# Designing a minibinder against a TetR family regulator

The target is a TetR family transcriptional regulator from Actinomycetes.

Target sequence: MSQREDLLAGAKKCLVEKGYGKTTARDIAAVSGAHLASIGYHFGSKDKLMNTAVIEATSDWGDIFGNALQASRAERPSQRLRALFETLFASVPEHHDLMVAGVQAFGQAQFDEDIAAPLLEGLREARREMAALLLDLSPEEVDDATAAGLGSILYNLVTGYVLQYLVEPDGLPSPDQAVEGLHRLVQPGPA

Starting binder sequence: SDEFADDVREIWKFYREKEGSDPEARKKQSNFVVRFYLDETNKKELTDEERERLSRLLDEVFAES

Predicted structure:
Amino acid sequence: MSQREDLLAGAKKCLVEKGYGKTTARDIAAVSGAHLASIGYHFGSKDKLMNTAVIEATSDWGDIFGNALQASRAERPSQRLRALFETLFASVPEHHDLMVAGVQAFGQAQFDEDIAAPLLEGLREARREMAALLLDLSPEEVDDATAAGLGSILYNLVTGYVLQYLVEPDGLPSPDQAVEGLHRLVQPGPA
Amino acid sequence: SDEFADDVREIWKFYREKEGSDPEARKKQSNFVVRFYLDETNKKELTDEERERLSRLLDEVFAES
């Protein structure tokens, strides 16, 4: 729609097709159908455009996943955990391009505060939101200890499965397998 | 290269049409041209010779418009 939005869409496509490090300003302009100079005009540089695109990809998927989790609400905590895995394992392959684009933010965060800062804020928000969902609370009701403990574990489960998916796309477990795996972790089983 | 110089001319034409010919428009265009050059050559900073060469090109482009 807008020239700025066309550039962001083009940058996201380049993140998927070439990756952060190999993408040039000319690549983005060509894919976007935009004048090369519009990158400088709207974003200042190719790097600032790419940084915006990679962070937006993580945010876009977070919104999609969060909405899907709320739509799959369950009454009991054990049912909520199963619903989380069901939603995750359906959402990740359905949004492959967002996974490819968004994961690159983690690599770039060590070298660029324009990525590190919003990624950290998104991580903190996601931890609180996932803990809230599992406990059937509002995010405002989740205290810092719960976000740092339960929220952090849930965040890592989600992030870990995204990474596994990107390496082995057909290797995600079923929701039942994931639940059983966690039961074995917490209750290693009878002697 | 001649292709890079043409790119700089097209960049300046875009900025001039959007923001006019004042010193701020020239500064914005110059900043983007430097970033574009570094990106195209996979460099982190300009040498003194490169800086002088880019400065001359920008002056030529500004004078043509």
């Amino acid at each position: 729609m807008s020239q700025r939005e066309d550039l962001l869409a083009g940058a996201k496509k380049c993140l998927v097709e070439k990756g952060y490090g190999k993408t040039t300003a000319r690549d983005i302009a060509a894919v976007s159908g935009a004048h090369l100079a519009s990158i400088g005009y709207h974003f200042g540089s190719k790097d600032k455009l790419m940084n915006t695109a990679v962070i937006e990809a993580t945010s876009d998927w977070g919104d999609i996943f969060g909405n899907a989790l709320q739509a799959s609400r369950a009454e009991r905590p054990s049912q909520r955990l199963r619903a989380l895995f069901e939603t995750l394992f359906a959402s990740v392959p359905e949004h492959h391009d967002l996974m490819v684009a968004g994961v690159q933010a983690f690599g770039q965060a060590q070298f660029d505060e324009d990525i590190a800062a919003p990624l950290l804020e998104g991580l903190r928000e996601a931890r609180r939101e996932m803990a809230a969902l599992l406990l059937d609370l509002s995010p405002e009701e989740v205290d810092d200890a719960t976000a740092a403990g339960l929220g952090s574990i849930l965040y890592n489960l989600v992030t870990g499965y995204v990474l596994q998916y990107l390496v082995e796309p057909d290797g995600l477990p079923s929701p039942d397998q994931a639940v059983e795996g966690l039961h074995r972790l917490v209750q290693p089983g009878p002697a | 290269s001649d292709e890079f110089a043409d790119d700089v001319r097209e960049i300046w034409k875009f900025y001039r049409e959007k923001e006019g010919s004042d010193p701020e428009a020239r500064k914005k265009q110059s900043n983007f041209v430097v970033r574009f050059y570094l990106d195209e050559t996979n460099k982190k900073e300009l040498t003194d010779e490169e800086r002088e060469r880019l400065s001359r090109l920008l002056d030529e482009v500004f004078a043509e418009s």

All structures and binding changes described here are computer predictions, not laboratory measurements.

(1) The first variant is p.Ile11Thr, in helix 1 of the binder, where the isoleucine rests against the target's Ala37. With threonine in its place, binding is predicted to weaken. The variant has no reliable modelled position on the target, so its contacts are unknown, but a smaller, more polar side chain is probably a poorer partner for alanine's methyl group. The starting design remains the running best.

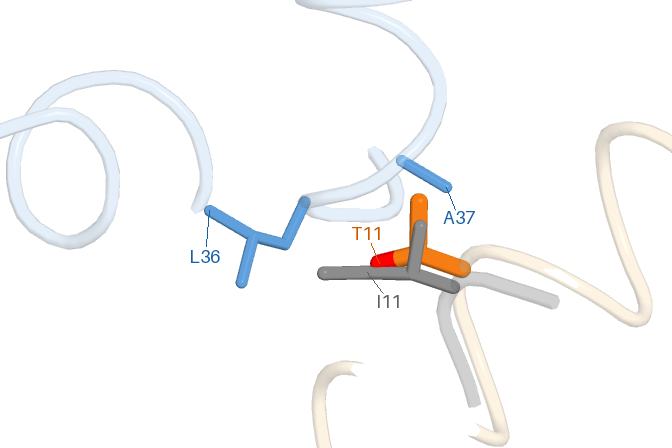
Close-up of p.Ile11Thr, with the old side chain in gray, the new one in orange and the target's Leu36 and Ala37 in blue. Each close-up shows one of several predicted models, with close polar atoms joined by dashes; the text counts only contacts that most of the models share.

(2) One turn along helix 1, p.Phe14Arg replaces a ring that lies against the target's His35, Ala37, Ser38 and Tyr41. Predicted affinity goes down, and the substitution is dropped. No clear binding arrangement emerges. A flexible, charged arginine presumably cannot cover this patch as a flat, nonpolar ring does.

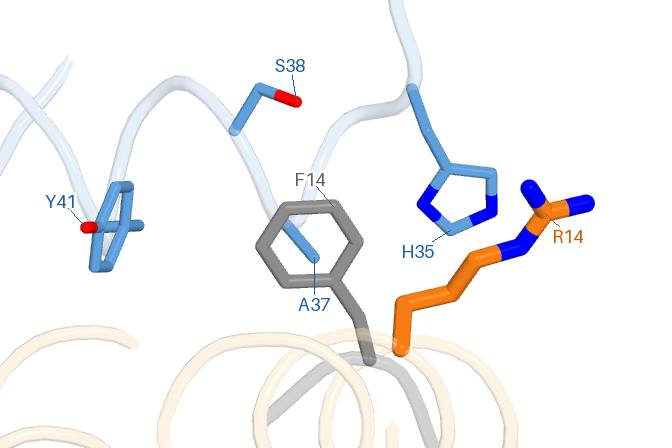
The p.Phe14Arg substitution beside the target's His35, Ala37, Ser38 and Tyr41.

(3) The variant p.Phe14His + p.Phe32His changes that same ring and another in helix 2, which touches the target's Ile39, Gly40 and Ser45. The pair seems to hurt modelled binding badly and is discarded. The binder's placement becomes uncertain. Histidine is smaller and more polar than phenylalanine, which could matter at either site, but this variant cannot separate the two.

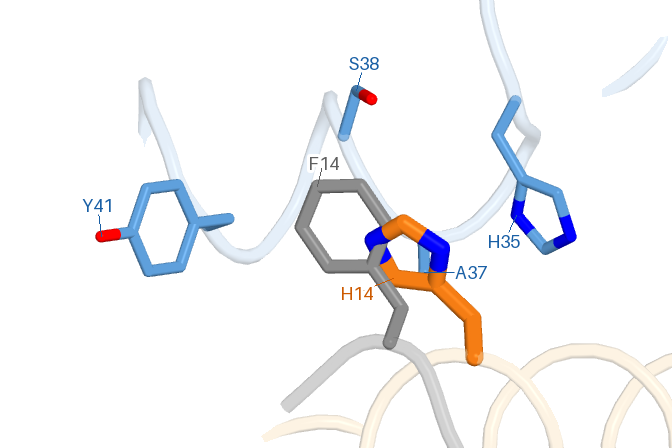
The p.Phe14His substitution with the target's His35, Ala37, Ser38 and Tyr41.

(4) In p.Ile11His + p.Asp39Ala, the first substitution alters the contact with the target's Ala37. The second removes a helix 2 aspartate that forms a salt bridge with the target's Lys46 and sits near its like-charged Asp47. If both are introduced, binding is expected to weaken sharply, so neither is kept. The modelled complex is too uncertain to interpret. A poorly fitting histidine, the missing salt bridge or both could be responsible.

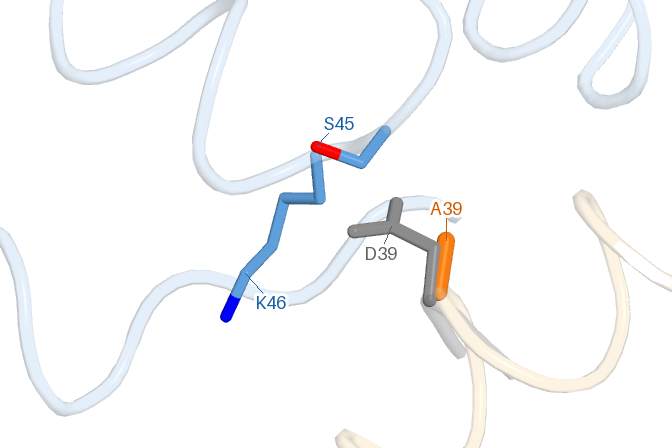
The p.Asp39Ala substitution near the target's Ser45 and Lys46, with the old binder laid onto the new pose.

(5) Next, p.Phe32His appears alone, replacing the ring over the target's Ile39, Gly40 and Ser45. Computed affinity falls steeply, with no dependable pose, and the starting design stays. This substitution is therefore damaging without any change at binder position 14. Glycine leaves the target's backbone exposed, and a large nonpolar ring probably lies on it better than a small polar one.

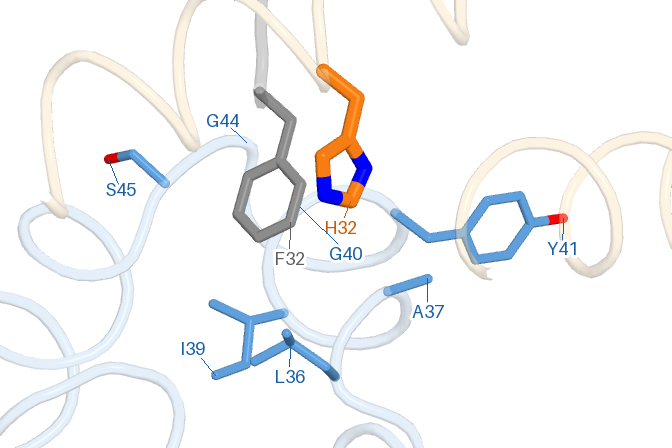
The p.Phe32His substitution among target residues including Ile39, Gly40 and Ser45.

(6) The variant p.Lys18Phe changes a helix 1 lysine that leans on the target's Tyr41. It appears to harm predicted binding and is not carried forward. The new phenylalanine still touches that tyrosine, so the contacts do not explain the loss. Putting one aromatic ring beside another is no guarantee of a gain.

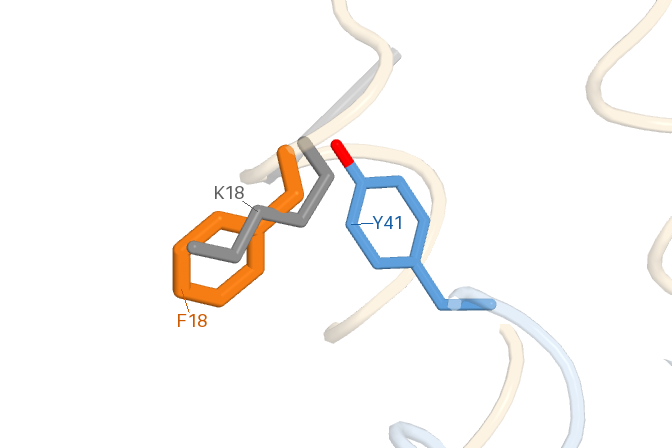
The p.Lys18Phe substitution next to the target's Tyr41.

(7) In helix 2, p.Gln29Ala shortens a glutamine that makes no consistent contact with the target. With this substitution, binding is predicted to improve, and the variant becomes the running best. Alanine makes no consistent contact either, so any benefit is probably indirect. It favors helical structure and may steady the helix that presents the binder's Phe32 and Phe36.

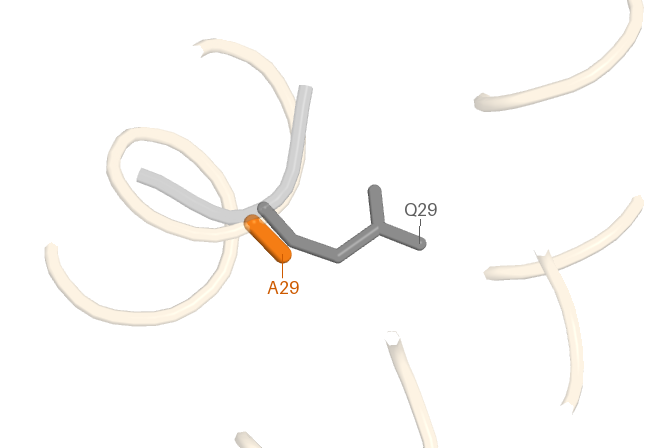
The p.Gln29Ala substitution, with no target residue close enough to be drawn.

(8) On that background comes p.Tyr15Met + p.Phe32Gln. The helix 1 tyrosine touches the target's Ala37 and Tyr41 and hydrogen bonds to the backbone of its Gly40 and Tyr41, while the phenylalanine covers the target's Ile39 and Gly40. Predicted affinity drops far below the running best. Methionine keeps only the target's Tyr41 and glutamine only its Gly40. Losing both rings probably costs more than is recovered by a new hydrogen bond from the binder's Asp39 to the backbone of the target's Lys46.

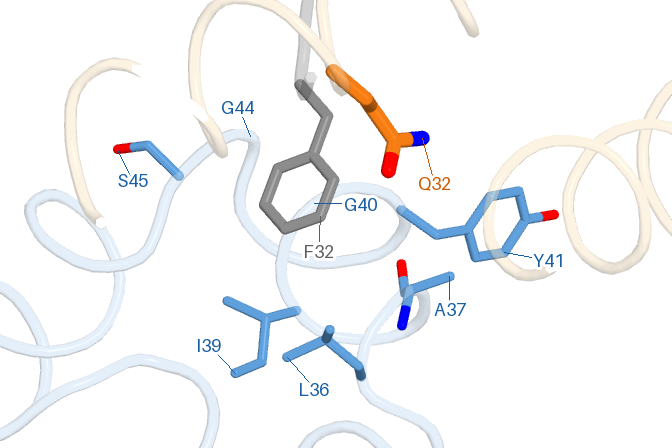
The p.Phe32Gln substitution among target residues including Ile39, Gly40 and Tyr41.

(9) The variant p.Asp7Phe + p.Glu10Asn replaces two acids in helix 1. The aspartate forms a salt bridge with the target's Arg26, and the glutamate only grazes its His35. Together they seem to do serious harm to modelled binding, and both are dropped. No trustworthy pose remains. The lost charges or the added bulk may be the cause, but neither substitution can be singled out.

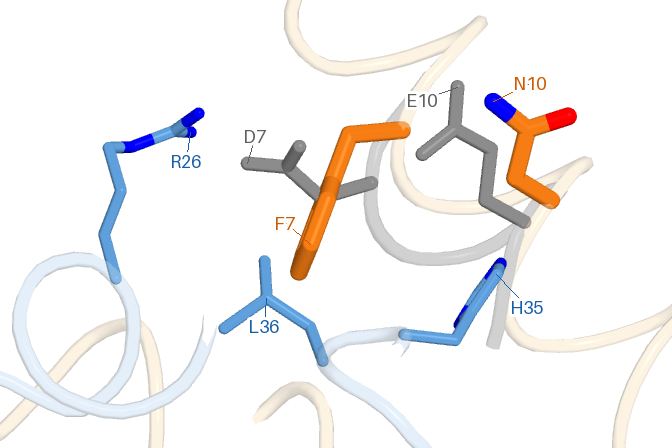
The p.Asp7Phe + p.Glu10Asn pair with the target's Arg26, His35 and Leu36.

(10) With p.Tyr15Phe, the binder loses just the hydroxyl of the tyrosine that contacts the target's Ala37 and Tyr41 and hydrogen bonds to the nearby backbone. Once it is gone, binding is expected to strengthen, and Phe15 joins Ala29 in the running best. The ring now rests on the target's Gly40 and Tyr41 without those hydrogen bonds. Burying a hydroxyl means stripping away its water, and the bonds may not have repaid that cost.

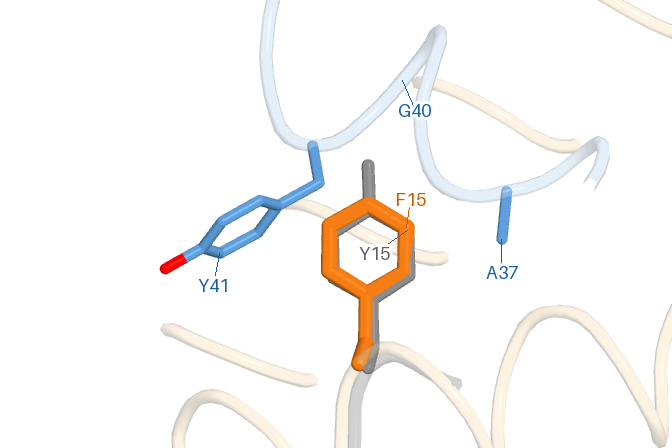
The p.Tyr15Phe substitution against the target's Ala37, Gly40 and Tyr41.

(11) The variant p.Phe15His puts a different ring in that spot over the target's Gly40 and Tyr41. Computed affinity is sharply down, so phenylalanine stays. Histidine only brushes the target's Ala37, Gly40 and Tyr41. Taken with the tyrosine result, this suggests that the site prefers a full-sized ring with no polar atoms.

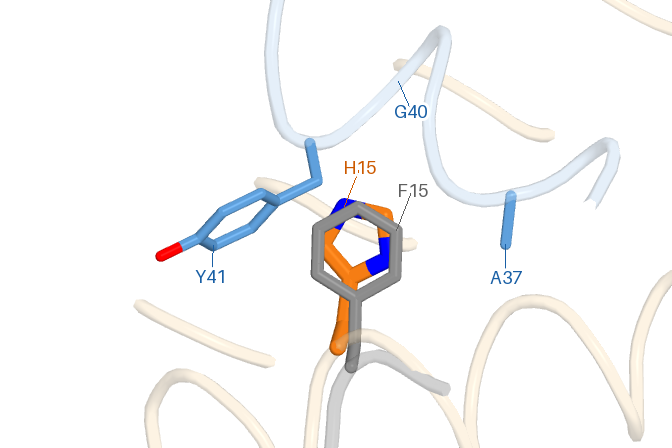
The p.Phe15His substitution against the target's Ala37, Gly40 and Tyr41.

(12) In helix 2, p.Phe36Ser replaces a ring that sits against the target's Ala25, Arg26 and Leu36. The change looks very costly for predicted binding and is rejected. Serine makes no lasting contact with the target. It is probably too short to reach this patch and too polar to replace the hydrophobic packing.

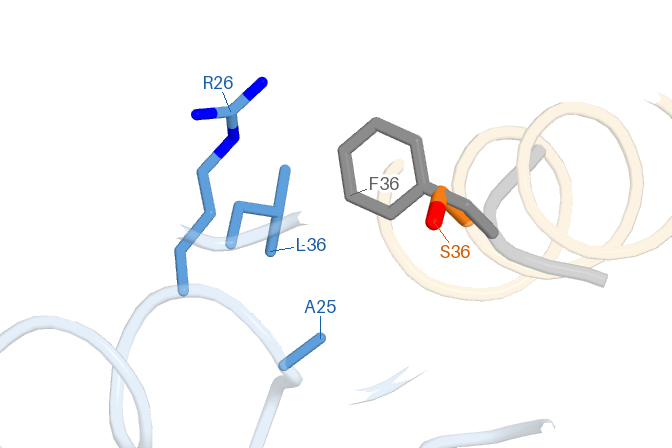
The p.Phe36Ser substitution with the target's Ala25, Arg26 and Leu36.

(13) The variant p.Asp7Glu + p.Asn31His lengthens the acid paired with the target's Arg26 and replaces a helix 2 asparagine that just reaches its Gly44. If both are made, binding is predicted to improve, and both enter the running best. Glutamate keeps the salt bridge and also touches the target's Leu36, while histidine settles against its Gly44. The binder's Arg35 also gains a salt bridge with the target's Asp47. Extra reach plausibly helps, though the credit cannot be divided between the substitutions.

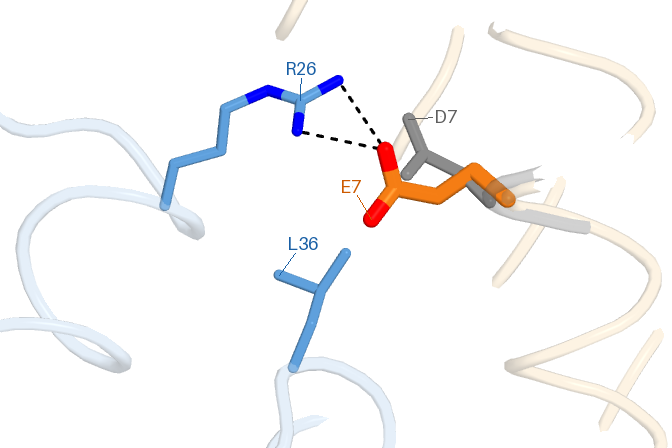
The p.Asp7Glu substitution beside the target's Arg26 and Leu36.

(14) Two helix 1 side chains become smaller in p.Ile11Val + p.Phe14Thr. Both originals touch the target's Ala37, and the ring also spans its His35, Ser38 and Tyr41. Modelled affinity plunges, leaving the running best unchanged. Valine and threonine each reach only the target's Ala37. In addition, the binder's Glu7 loses the target's Leu36, and the binder's Phe32 loses the target's Ala37, suggesting that the pair loosens the surrounding interface too.

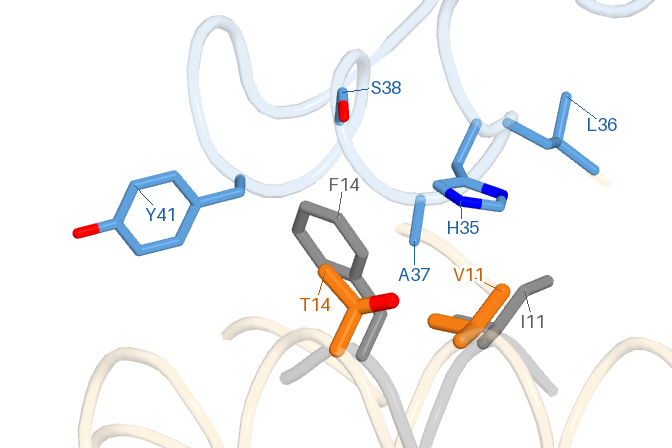
The p.Ile11Val + p.Phe14Thr pair with the target's His35, Leu36, Ala37, Ser38 and Tyr41.

(15) The variant p.Phe32Met replaces a ring that, in the running best, contacts the target's Leu36, Ala37, Ile39, Gly40 and Ser45. It appears to damage predicted binding severely and is set aside. The binder can no longer be placed with confidence. Since nonpolar methionine and aromatic histidine both fare badly here, the site probably needs flat shape and hydrophobicity together.

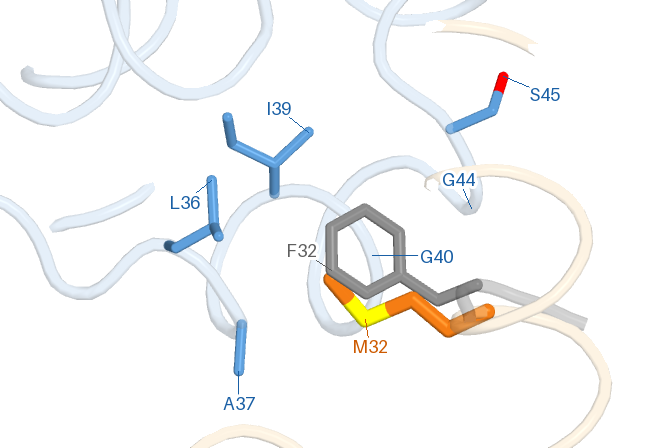
The p.Phe32Met substitution among the target's Leu36, Ala37, Ile39, Gly40, Gly44 and Ser45.

(16) With p.Phe14Asn, a small amide replaces the ring across the target's His35, Ala37, Ser38 and Tyr41. Binding is expected to weaken as a result, so phenylalanine is retained. Asparagine holds on to the target's His35 and Ala37 but misses Ser38 and Tyr41, and the binder's Phe32 again loses the target's Ala37. As with arginine, the likely problem is the absence of a broad nonpolar face.

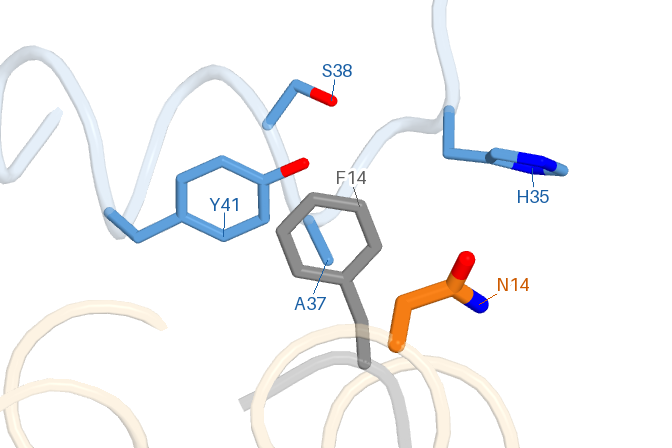
The p.Phe14Asn substitution beside the target's His35, Ala37, Ser38 and Tyr41.

(17) The variant p.Glu7Trp exchanges the acid that pairs with the target's Arg26 and touches its Leu36 for a large aromatic residue. Predicted affinity is essentially flat, and the running best keeps glutamate. Tryptophan lies against both target residues. That packing may make up for the salt bridge, since aromatic rings can interact favorably with arginine as well as leucine.

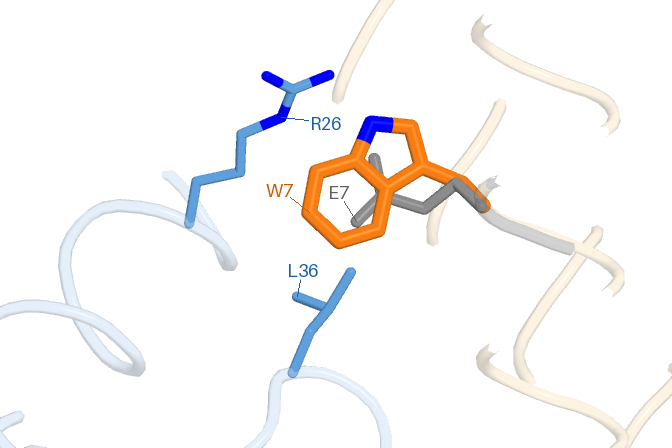
The p.Glu7Trp substitution beside the target's Arg26 and Leu36.

(18) In p.Phe36Leu, a branched side chain replaces the ring against the target's Ala25, Arg26 and Leu36. It seems to make little difference to modelled binding and is not adopted. The new leucine touches only the target's Leu36. Set beside the serine result, this suggests that hydrophobic contact with that target residue matters more than having a ring.

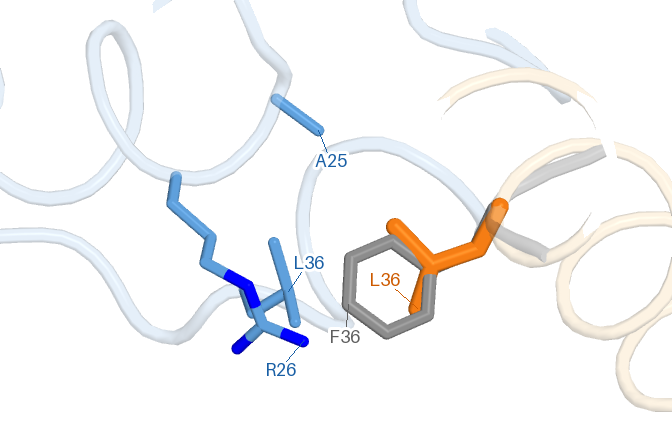
The p.Phe36Leu substitution with the target's Ala25, Arg26 and Leu36.

The best design overall is variant 13, which carries p.Asp7Glu + p.Tyr15Phe + p.Gln29Ala + p.Asn31His. It is predicted to bind far better than the starting design, and its interface is modelled with confidence.

Final binder sequence: SDEFADEVREIWKFFREKEGSDPEARKKASHFVVRFYLDETNKKELTDEERERLSRLLDEVFAES

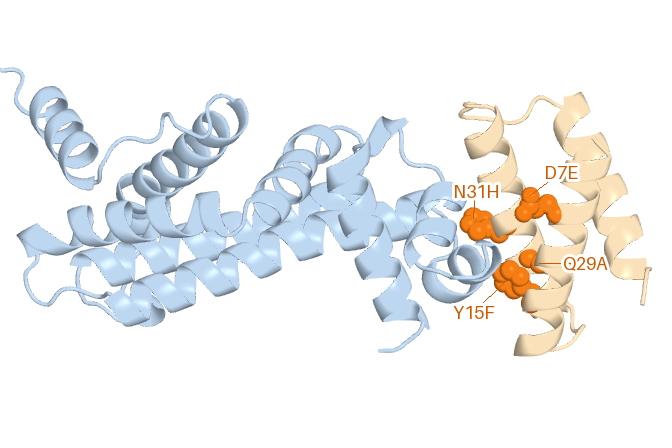
The whole final complex, with the target in pale blue, the binder in pale orange and the side chains that differ from the start as orange spheres.

What does this target want from a binder? The predictions favor a nonpolar core laid over the target's stretch from His35 to Tyr41. Phenylalanine is the best residue tried at binder positions 14, 15 and 32, with the binder's Ile11 alongside on the target's Ala37. Position 32 looks especially demanding, as even methionine is a poor substitute. Binder position 36 needs a sizeable hydrophobic side chain against the target's Leu36, and either phenylalanine or leucine serves.

Around that core, the favored design matches the target's charges. The binder's Glu7 and Glu40 pair with the target's Arg26, while the binder's Asp39 and Arg35 pair with the target's Lys46 and Asp47, respectively. None of these bridges is shown to be essential, and tryptophan does about as well as glutamate at position 7. The predictions also favor alanine at binder position 29, outside the contact surface, and histidine at 31, at least in company with Glu7.

The changes to avoid, according to the predictions, are small, polar or charged replacements in the core, including histidine as a stand-in for phenylalanine, and a phenylalanine in place of the binder's Lys18.